Target, the arginine repressor from Corynebacterium: MIPQSRLARHQKIRDILAAEEIHNQVQLAEALGEFGIEVTQTTLSRDLDEIGARKIKPAGGGKARYVADPETEPDPGGGAELERLRKRIRELAVGLDYSWCFAMLRTAPGGAQYLASFVDRADLPEVVGCTAGDDTIFLLAREPATGKDVYEILRGLRGED

Starting minibinder: SPITIADLRALQREQAQSNILQAALMKLAGYSDDEIKDFLRERRRQDREQNRRYRREILRQAQ

Modelled complex:
């Protein structure tokens, strides 16, 4: 069982990472301090590991920021996962493609696993499932949809027609 | 020997290549979309755990 103070601290970290662009642990510690939460760097590093934090680079360039692993967060409910996917695709996707029954998303190095988590959670009816490497996500189309059909859905989410 | 971030990235590339190849083979062999979905879901779970172990080892080596 996770102690109540650790659980509360983890949720605050997730809230900060969602609300601010945090680029290093010093910034995160300072943000936590503003809420009266003081932790050692060792504790903070463990907290980041436990929430699956990693750094991602935006598609348009700029400094990588910390994000928490979506798999460590409660299901938000209410059908919000499609809009979360839309936002992450716009933030992270540097390329789209398709071939046969597969569509493809490409990210900056290190971004694919994070983006793929949002694909999974969106549970798109045209997608059987996906797999991700370091910078590439493959999405298997569910018949009768084709790879091109899934590609067009992803283009629409990114704001392209 | 030490595990690096480059090793983790190579592992992730290999995981994706294996999973996509297997999903394609299952589709050609006549497996249902639901069977392939279950395969991919389980592989993704196993891969995430393996990736976490690699990241923990990288952090341990940096202390």
């Amino acid at each position: 069982m996770i102690p109540q103070s650790r659980l509360a601290r983890h949720q605050k970290i997730r809230d900060i990472l969602a609300a601010e662009e945090i680029h290093n642990q010093v910034q995160l510690a300072e943000a936590l301090g503003e809420f009266g939460i003081e932790v050692t760097q060792t504790t903070l590093s463990r907290d980041l590991d436990e929430i699956g934090a990693r750094k991602i680079k935006p598609a348009g360039g700029g400094k990588a920021r910390y994000v928490a692993d979506p798999e460590t967060e409660p299901d938000p409910g209410g059908g919000a996962e499609l809009e979360r996917l839309r936002k992450r695709i716009r933030e992270l996707a540097v390329g789209l493609d398709y071939s046969w029954c597969f569509a493809m998303l490409r990210t900056a190095p290190g971004g694919a696993q994070y983006l793929a988590s949002f694909v999974d959670r969106a549970d798109l009816p045209e997608v059987v499932g996906c797999t991700a490497g370091d910078d590439t996500i493959f999405l298997l189309a569910r018949e009768p949809a084709t790879g091109k059909d899934v590609y067009e859905i992803l283009r629409g989410l990114r704001g392209e027609d | 020997s030490p595990i690096t971030i480059a090793d983790l990235r190579a592992l992730q590339r290999e995981q994706a290549q294996s999973n996509i190849l297997q999903a394609a083979l299952m589709k050609l062999a006549g497996y249902s979309d639901d069977e392939i979905k279950d395969f991919l879901r389980e592989r993704r779970r196993q891969d995430r755990e393996q990736n976490r172990r690699y990241r923990r080892e990288i952090l341990r080596q940096a202390q």

All structures and changes in binding here were computed, not measured.

## Candidate 1

Here's my read on Ala16→Lys + Asp33→Asn: probably a large loss in affinity. In the parent, the binder's Ala16, on helix 1, rested against target Ala132, and its Asp33, on helix 2, hydrogen-bonded to the backbone of target Glu143. The candidate could not be placed reliably. Burying a charge at 16 may have been costly, though neither edit was tested alone.

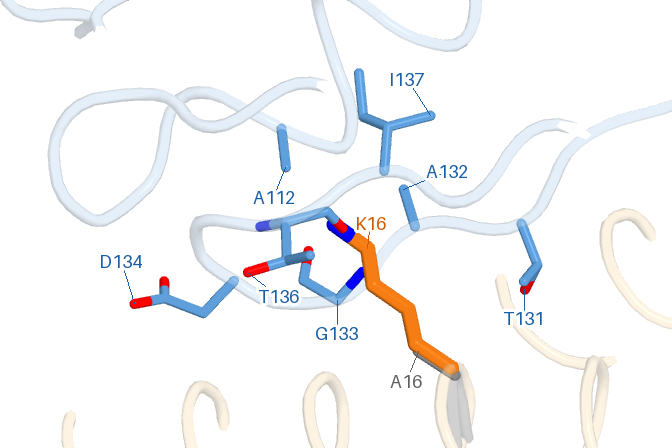
Ala16→Lys laid onto the parent's pose near target Thr131, Ala132 and Gly133, with the old side chain gray, the new one orange and target residues blue. In every panel, a dashed line is a polar contact in that particular model; the text counts only contacts that most of the models share.

## Candidate 2

Owing to Ile20→Val + Asp33→Tyr + Arg56→Ala, the modelled complex weakened. Val20, on helix 1, kept target Phe102 and Phe138 but no longer reached Thr131. Tyr33 hydrogen-bonded to target Glu143, yet the binder's neighboring Asp34 lost its salt bridge to target Arg142. Ala56, late in helix 2, gave up another with target Asp49. Those lost charge pairs plausibly outweighed the ring's contribution.

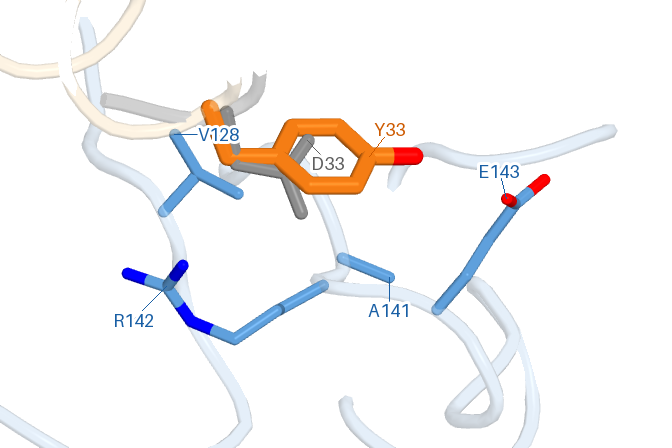
Asp33→Tyr beside target Val128, Arg142 and Glu143.

## Candidate 3

As a result of Ala24→Thr + Lys37→Arg, predicted affinity increased sharply, and this became the parent. On helix 1, Thr24 only grazed target Phe102, as alanine had. On helix 2, Arg37 stayed against target Val128 but lacked lysine's salt bridge to Asp123. Elsewhere, the binder's Asp33 traded its backbone hydrogen bond for a salt bridge with target Arg142, and its Arg44 met target Ala116. The contacts don't readily explain so large a gain.

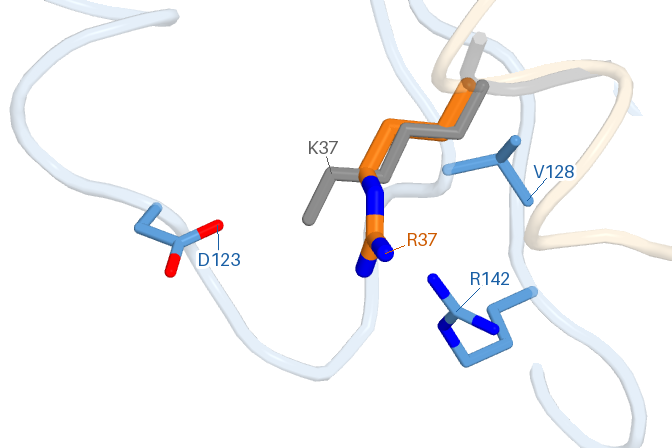
Lys37→Arg among target Asp123, Val128 and Arg142.

## Candidate 4

My read on Asp33→Tyr + Arg56→Ala: probably a loss in affinity. Tyr33 again hydrogen-bonded to target Glu143, but the binder's salt bridges from positions 33 and 34 to target Arg142 disappeared, as did the one from 56 to target Asp49. So these edits hurt the prediction even without Val20, perhaps because neutral side chains could not replace those charge pairs.

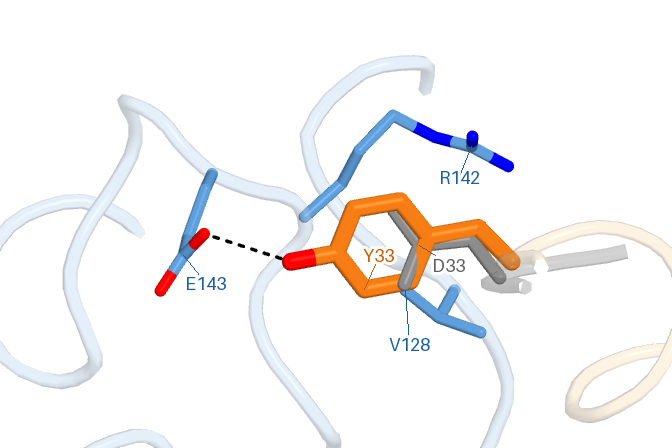
Asp33→Tyr with target Val128, Arg142 and Glu143.

## Candidate 5

With Gln12→Glu + Arg44→Glu, the predicted complex weakened. Glu12, on helix 1, kept glutamine's contacts with target Gly133 and Asp134, but brought a negative charge to that acidic loop. Arg44, on helix 2, had formed a salt bridge with target Asp120 and hydrogen bonds with Gln113 and Ser117. Glutamate lost these and faced Asp120 with like charge, making repulsion the likely explanation.

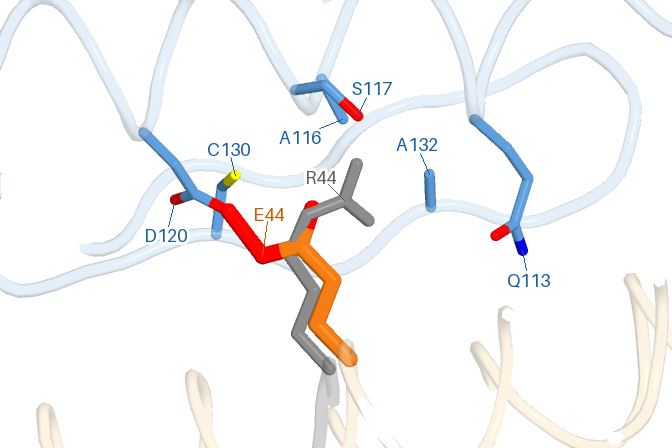
Arg44→Glu facing target Gln113, Ser117 and Asp120.

## Candidate 6

As a result of Thr24→Val + Asp33→Tyr + Arg37→Lys, expected affinity fell steeply. Val24 made fuller contact with target Phe102, and Lys37 recovered the salt bridge to target Asp123. However, the binder's bridges from 33 and 34 to target Arg142 went again, along with one from its Arg13 to target Asp134. New bridges elsewhere apparently did not compensate, and no single edit could be blamed.

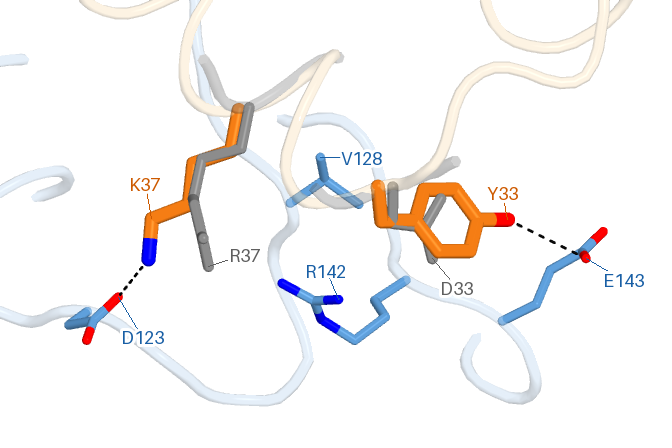
Asp33→Tyr + Arg37→Lys around target Asp123, Val128, Arg142 and Glu143.

## Candidate 7

Here's my read on Ala16→Leu + Asp33→Gln + Arg55→Gln: probably a gain in affinity, so all were carried forward. Where alanine had touched only target Ala132, Leu16 also reached Thr131, Gly133, Thr136 and Phe138. Gln33 exchanged the salt bridge with target Arg142 for a hydrogen bond to the Glu143 backbone. Gln55, on helix 2, removed a positive charge near target Arg54, while the binder's Arg56 lost target Asp49. I suspect that filling the space around 16 with a hydrophobic side chain helped most, but it was never isolated.

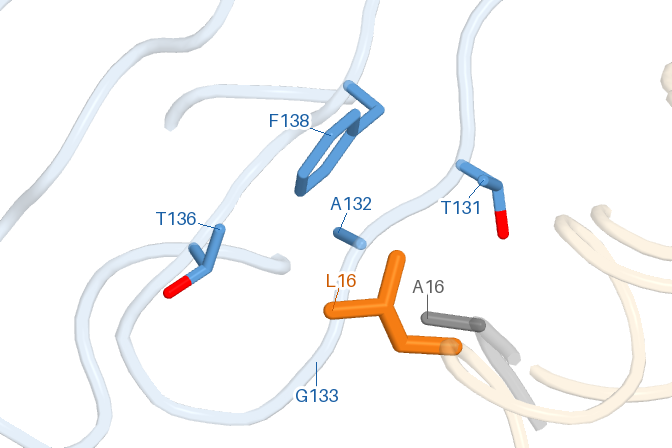
Ala16→Leu against target Thr131, Ala132, Gly133, Thr136 and Phe138.

## Candidate 8

Owing to Ile20→Val + Ile36→Leu + Arg56→Ala, the modelled complex strengthened, giving a new parent. Val20 left target Thr131 but kept Phe102 and Phe138. On helix 2, Leu36 contacted target Leu140 where isoleucine had contacted Val128. The binder's Leu40 also reached target Leu140, and its Arg37 paired with target Asp123, suggesting a closer fit over the target's strands. Unlike earlier, Arg56 had no lasting contact to lose.

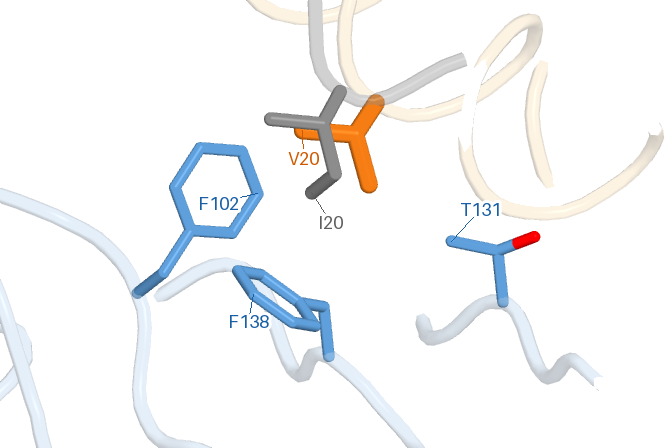
Ile20→Val near target Phe102, Thr131 and Phe138.

## Candidate 9

Following Lys27→His + Leu40→Met, predicted affinity decreased sharply. His27, on helix 1, stayed against target Cys101 but lost lysine's salt bridge to Glu143, as one would expect of a shorter, mostly neutral side chain. Met40, on helix 2, kept target Gly129 and Leu140 and added Cys130 and Thr131. That wider reach either failed to offset the lost bridge or was itself a poor fit.

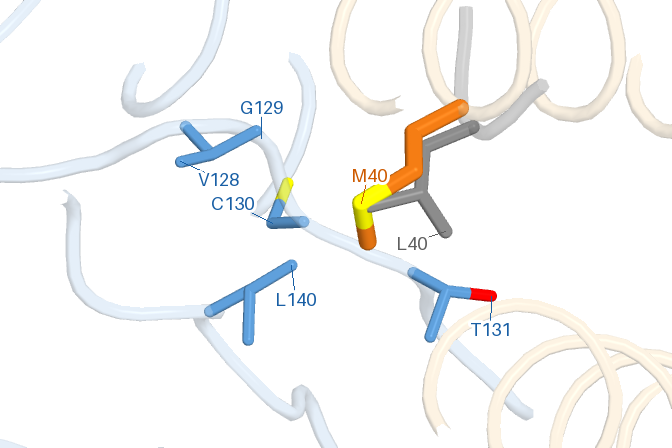
Leu40→Met along target Gly129, Cys130, Thr131 and Leu140.

## Candidate 10

My read on Gln12→Leu + Asn19→Asp + Leu40→Phe: probably a large loss in affinity. No dependable binding arrangement emerged. In the parent, Gln12 lay against target Gly133 and Asp134, Asn19 on helix 1 hydrogen-bonded to target Thr131, and Leu40 covered target Gly129 and Leu140. Aspartate lacks asparagine's hydrogen-bond donor, and phenylalanine may have been too bulky, but both explanations are guesses.

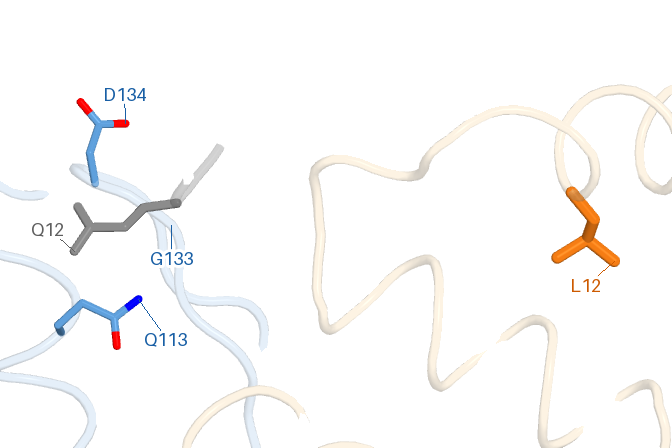
Gln12→Leu laid onto the parent's pose near target Gln113, Gly133 and Asp134.

## Candidate 11

Owing to Arg9→Ile + Arg13→Tyr + Leu59→Tyr, the computed complex weakened. On helix 1, Ile9 still touched target Asp134, but Tyr13 lost arginine's salt bridge to it, and the binder's Gln12 also drew away. Near the end of helix 2, Tyr59 extended beyond target Ala8 to Gln11 and Lys12. That peripheral contact seemingly mattered less than positive charge beside the acidic loop.

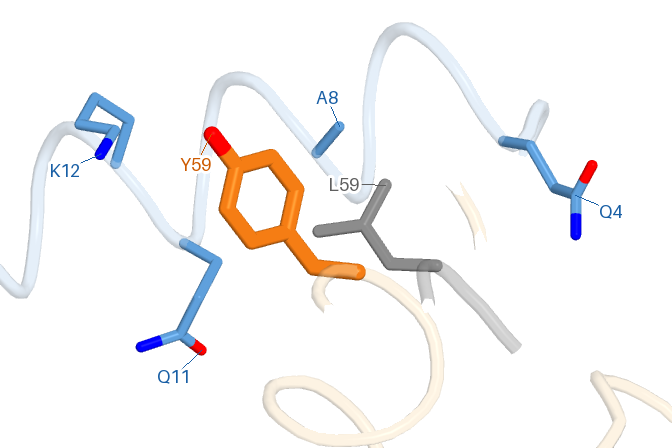
Leu59→Tyr beside target Ala8, Gln11 and Lys12.

## Candidate 12

As a result of Arg9→Ser + Lys27→Phe, predicted affinity dropped greatly. Ser9 hydrogen-bonded to target Asp134, but the binder's Arg13 lost its salt bridge there. Phe27 left target Cys101 and merely brushed Glu143, lysine's former charge partner. Both replacements of Lys27 had now accompanied large predicted losses, which suggested that its charge and reach mattered.

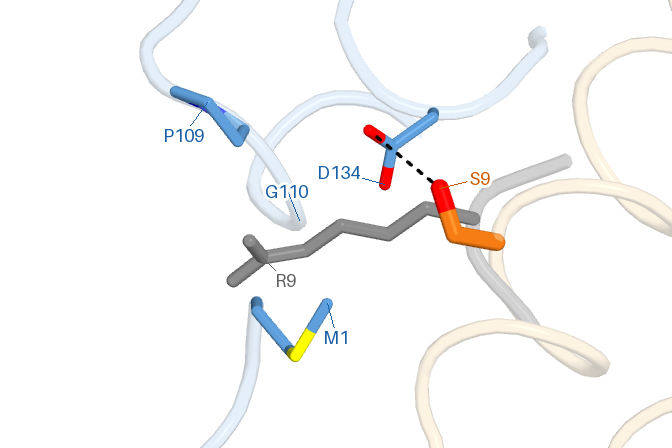
Arg9→Ser near target Pro109, Gly110 and Asp134.

## Candidate 13

Here's my read on Gln12→Lys + Gln33→Asp + Gln55→Phe: probably no real difference, so the parent stayed. The binder shifted on the target. Lys12 formed a salt bridge with target Asp134 as the binder's Arg13 lost its own. Asp33 paired with target Arg142 in place of the Glu143 backbone bond, and Phe55 met target Pro70 instead of Leu7. These looked like roughly even trades.

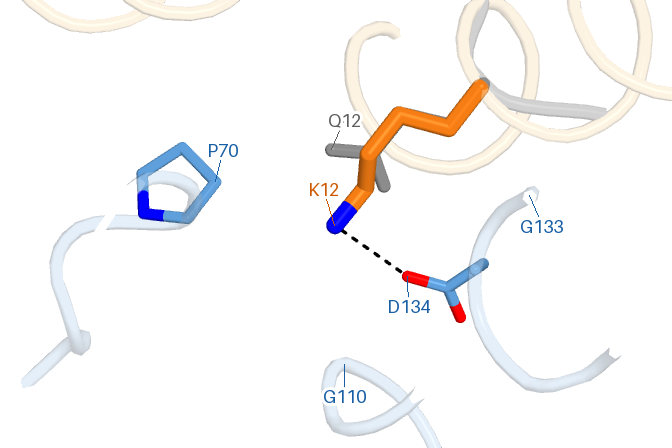
Gln12→Lys near target Gly133 and Asp134, with the parent laid onto the new pose.

## Candidate 14

With Arg37→Ile + Arg48→Leu + Arg52→Leu, all on helix 2, the modelled complex weakened greatly. Ile37 touched target Val128 but lost arginine's hydrogen bond to its backbone and the salt bridge to Asp123. Leu48 gave up bridges to target Asp69 and Asp120, and Leu52 had no stable partner. Removing like charges near target Arg14, Arg121 and Arg142 apparently could not repay leaving those aspartates unpaired.

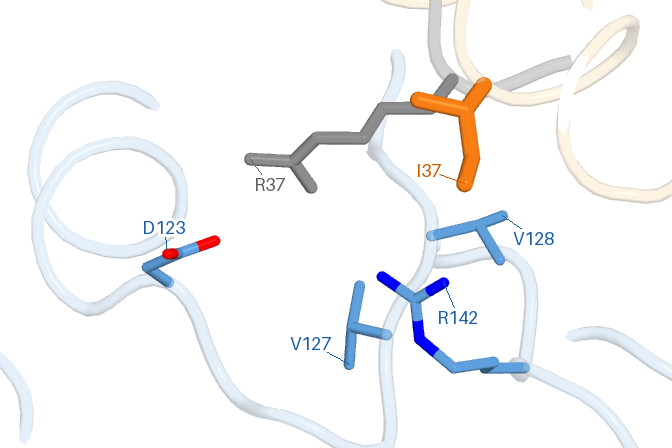
Arg37→Ile among target Asp123, Val128 and Arg142.

## Candidate 15

As a result of Arg13→Pro + Leu36→Met + Gln55→Tyr, expected affinity decreased sharply. The candidate had no trustworthy placement, so I could not tell what became of the contacts from Arg13, Leu36 and Gln55 to target Asp134, Leu140 and Leu7, respectively. Proline was my main suspect, since it cannot donate a backbone hydrogen bond and could have disrupted helix 1.

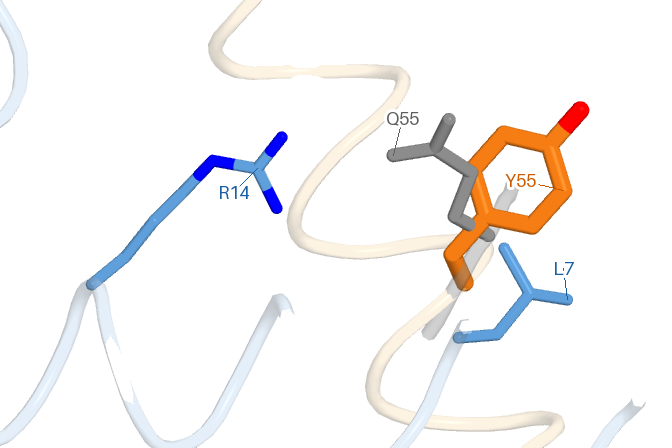
Gln55→Tyr laid onto the parent's pose near target Leu7 and Arg14.

## Candidate 16

My read on Ala6→Glu + Gln33→Asp + Leu36→Met: probably no real change, and none was kept. Position 6, early in helix 1, stayed clear of the target. Asp33 preserved the hydrogen bond to the backbone of target Glu143, and Met36 took over leucine's contact with target Leu140. That tolerance made methionine an unlikely culprit in the previous candidate.

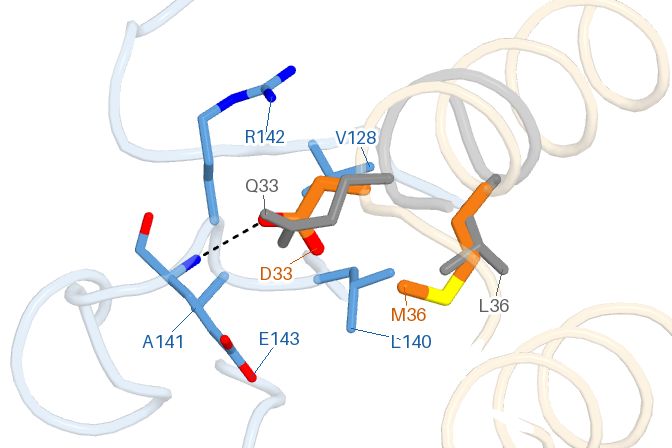
Gln33→Asp + Leu36→Met beside target Val128, Leu140, Arg142 and Glu143.

## Candidate 17

Owing to Arg9→Met + Thr24→Arg, the predicted complex weakened. Met9 kept target Asp134 and added Met1 and Pro109, while Arg24 contacted target Phe102 instead of threonine's partner, Trp100. The contacts did not clearly explain the loss. Taking a positive charge away from the acidic loop, or putting one against the aromatic patch, could have contributed.

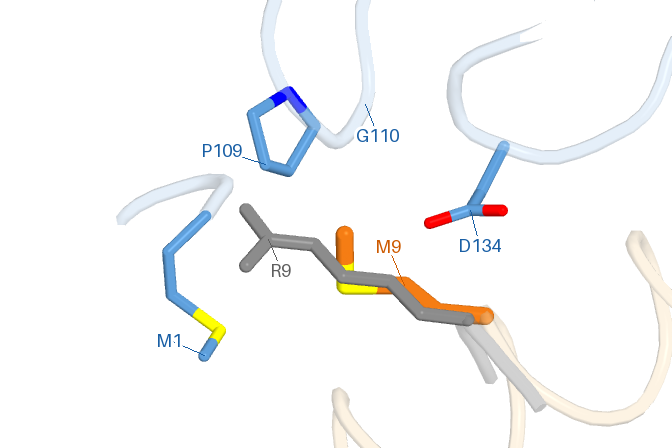
Arg9→Met near target Met1, Pro109 and Asp134.

## Candidate 18

After Arg13→Asn + Gln55→Val, predicted affinity held, and the parent was retained. Asn13 replaced the salt bridge to target Asp134 with a hydrogen bond to its backbone, while the binder's Arg9 took up the charge pairing. Val55 touched target Leu7, as glutamine had. Arg13 therefore seemed replaceable when a neighbor supplied the charge.

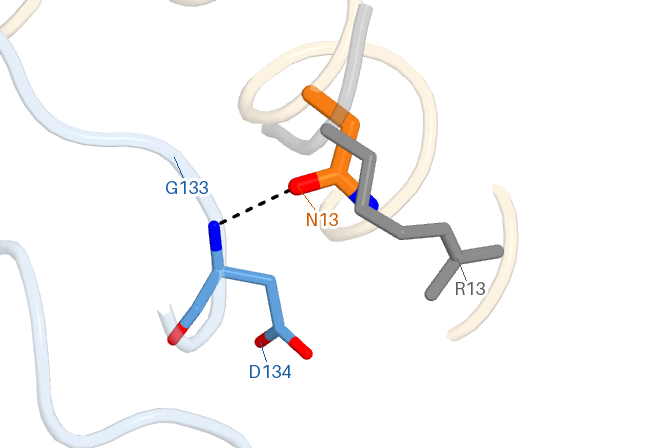
Arg13→Asn beside target Gly133 and Asp134.

## Candidate 19

Here's my read on Thr24→Val + Gln33→Tyr: probably a loss in affinity. Val24 kept target Trp100 and added Phe102. Tyr33 hydrogen-bonded to the side chain of target Glu143 rather than its backbone, and the binder's distant Arg13 lost target Asp134. Every Tyr33 candidate was predicted to bind more weakly than its parent, so the ring may have seated the binder poorly, although it was never tested alone.

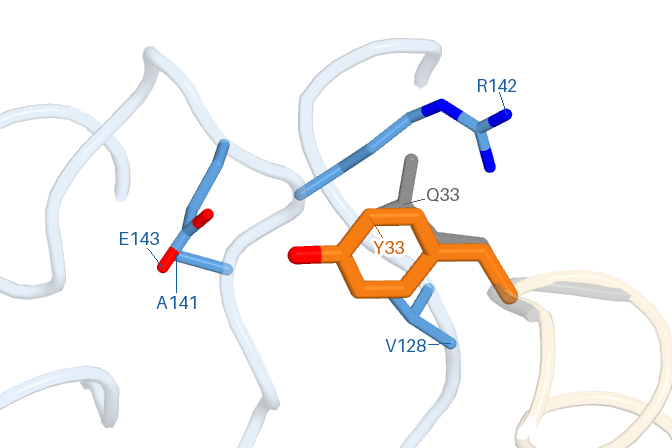
Gln33→Tyr next to target Val128, Arg142 and Glu143.

## What the predictions favor

The best design overall was candidate 8: SPITIADLRALQREQLQSNVLQATLMKLAGYSQDELRDFLRERRRQDREQNRRYQAEILRQAQ

It carried Ala16→Leu + Ile20→Val + Ala24→Thr + Asp33→Gln + Ile36→Leu + Lys37→Arg + Arg55→Gln + Arg56→Ala. Its interface was confidently modelled, and its predicted binding was far stronger than the starting design's.

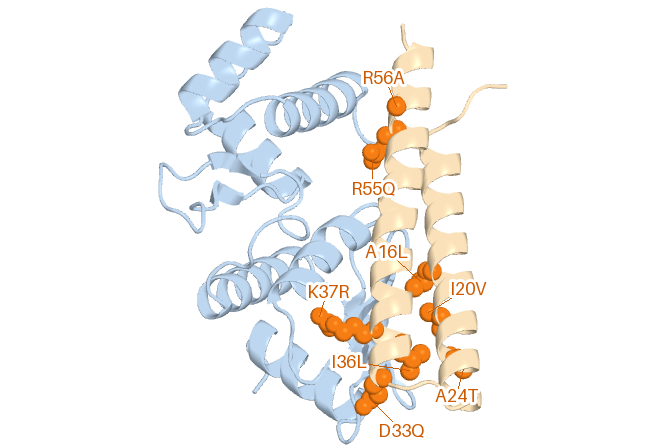
The final complex, with the target pale blue, the binder pale orange and side chains that differ from the start as orange spheres.

Since edits always came in groups, single-position lessons are inferences. The predictions favored a center of moderately sized hydrophobic side chains over the target's strands: binder Leu16 and Val20 against target Phe138 and its surroundings, and binder Leu40 with leucine or methionine at 36 against target Leu140. Alongside these, binder Asn19 hydrogen-bonded to target Thr131, and binder Thr24 sat against target Trp100.

Around that center, they favored positive charges meeting the target's acids: binder Lys27 for target Glu143, Arg37 for Asp123, Arg44 and Arg48 for Asp120, and arginine or lysine at 9, 12 or 13 for Asp134. Glutamine or aspartate suited binder position 33, while 6 and 55 looked permissive.

The things to avoid, on these predictions, were lysine at binder position 16, tyrosine at 33, proline within helix 1, acids facing the target's aspartates, and giving up salt bridges for extra hydrophobic contact.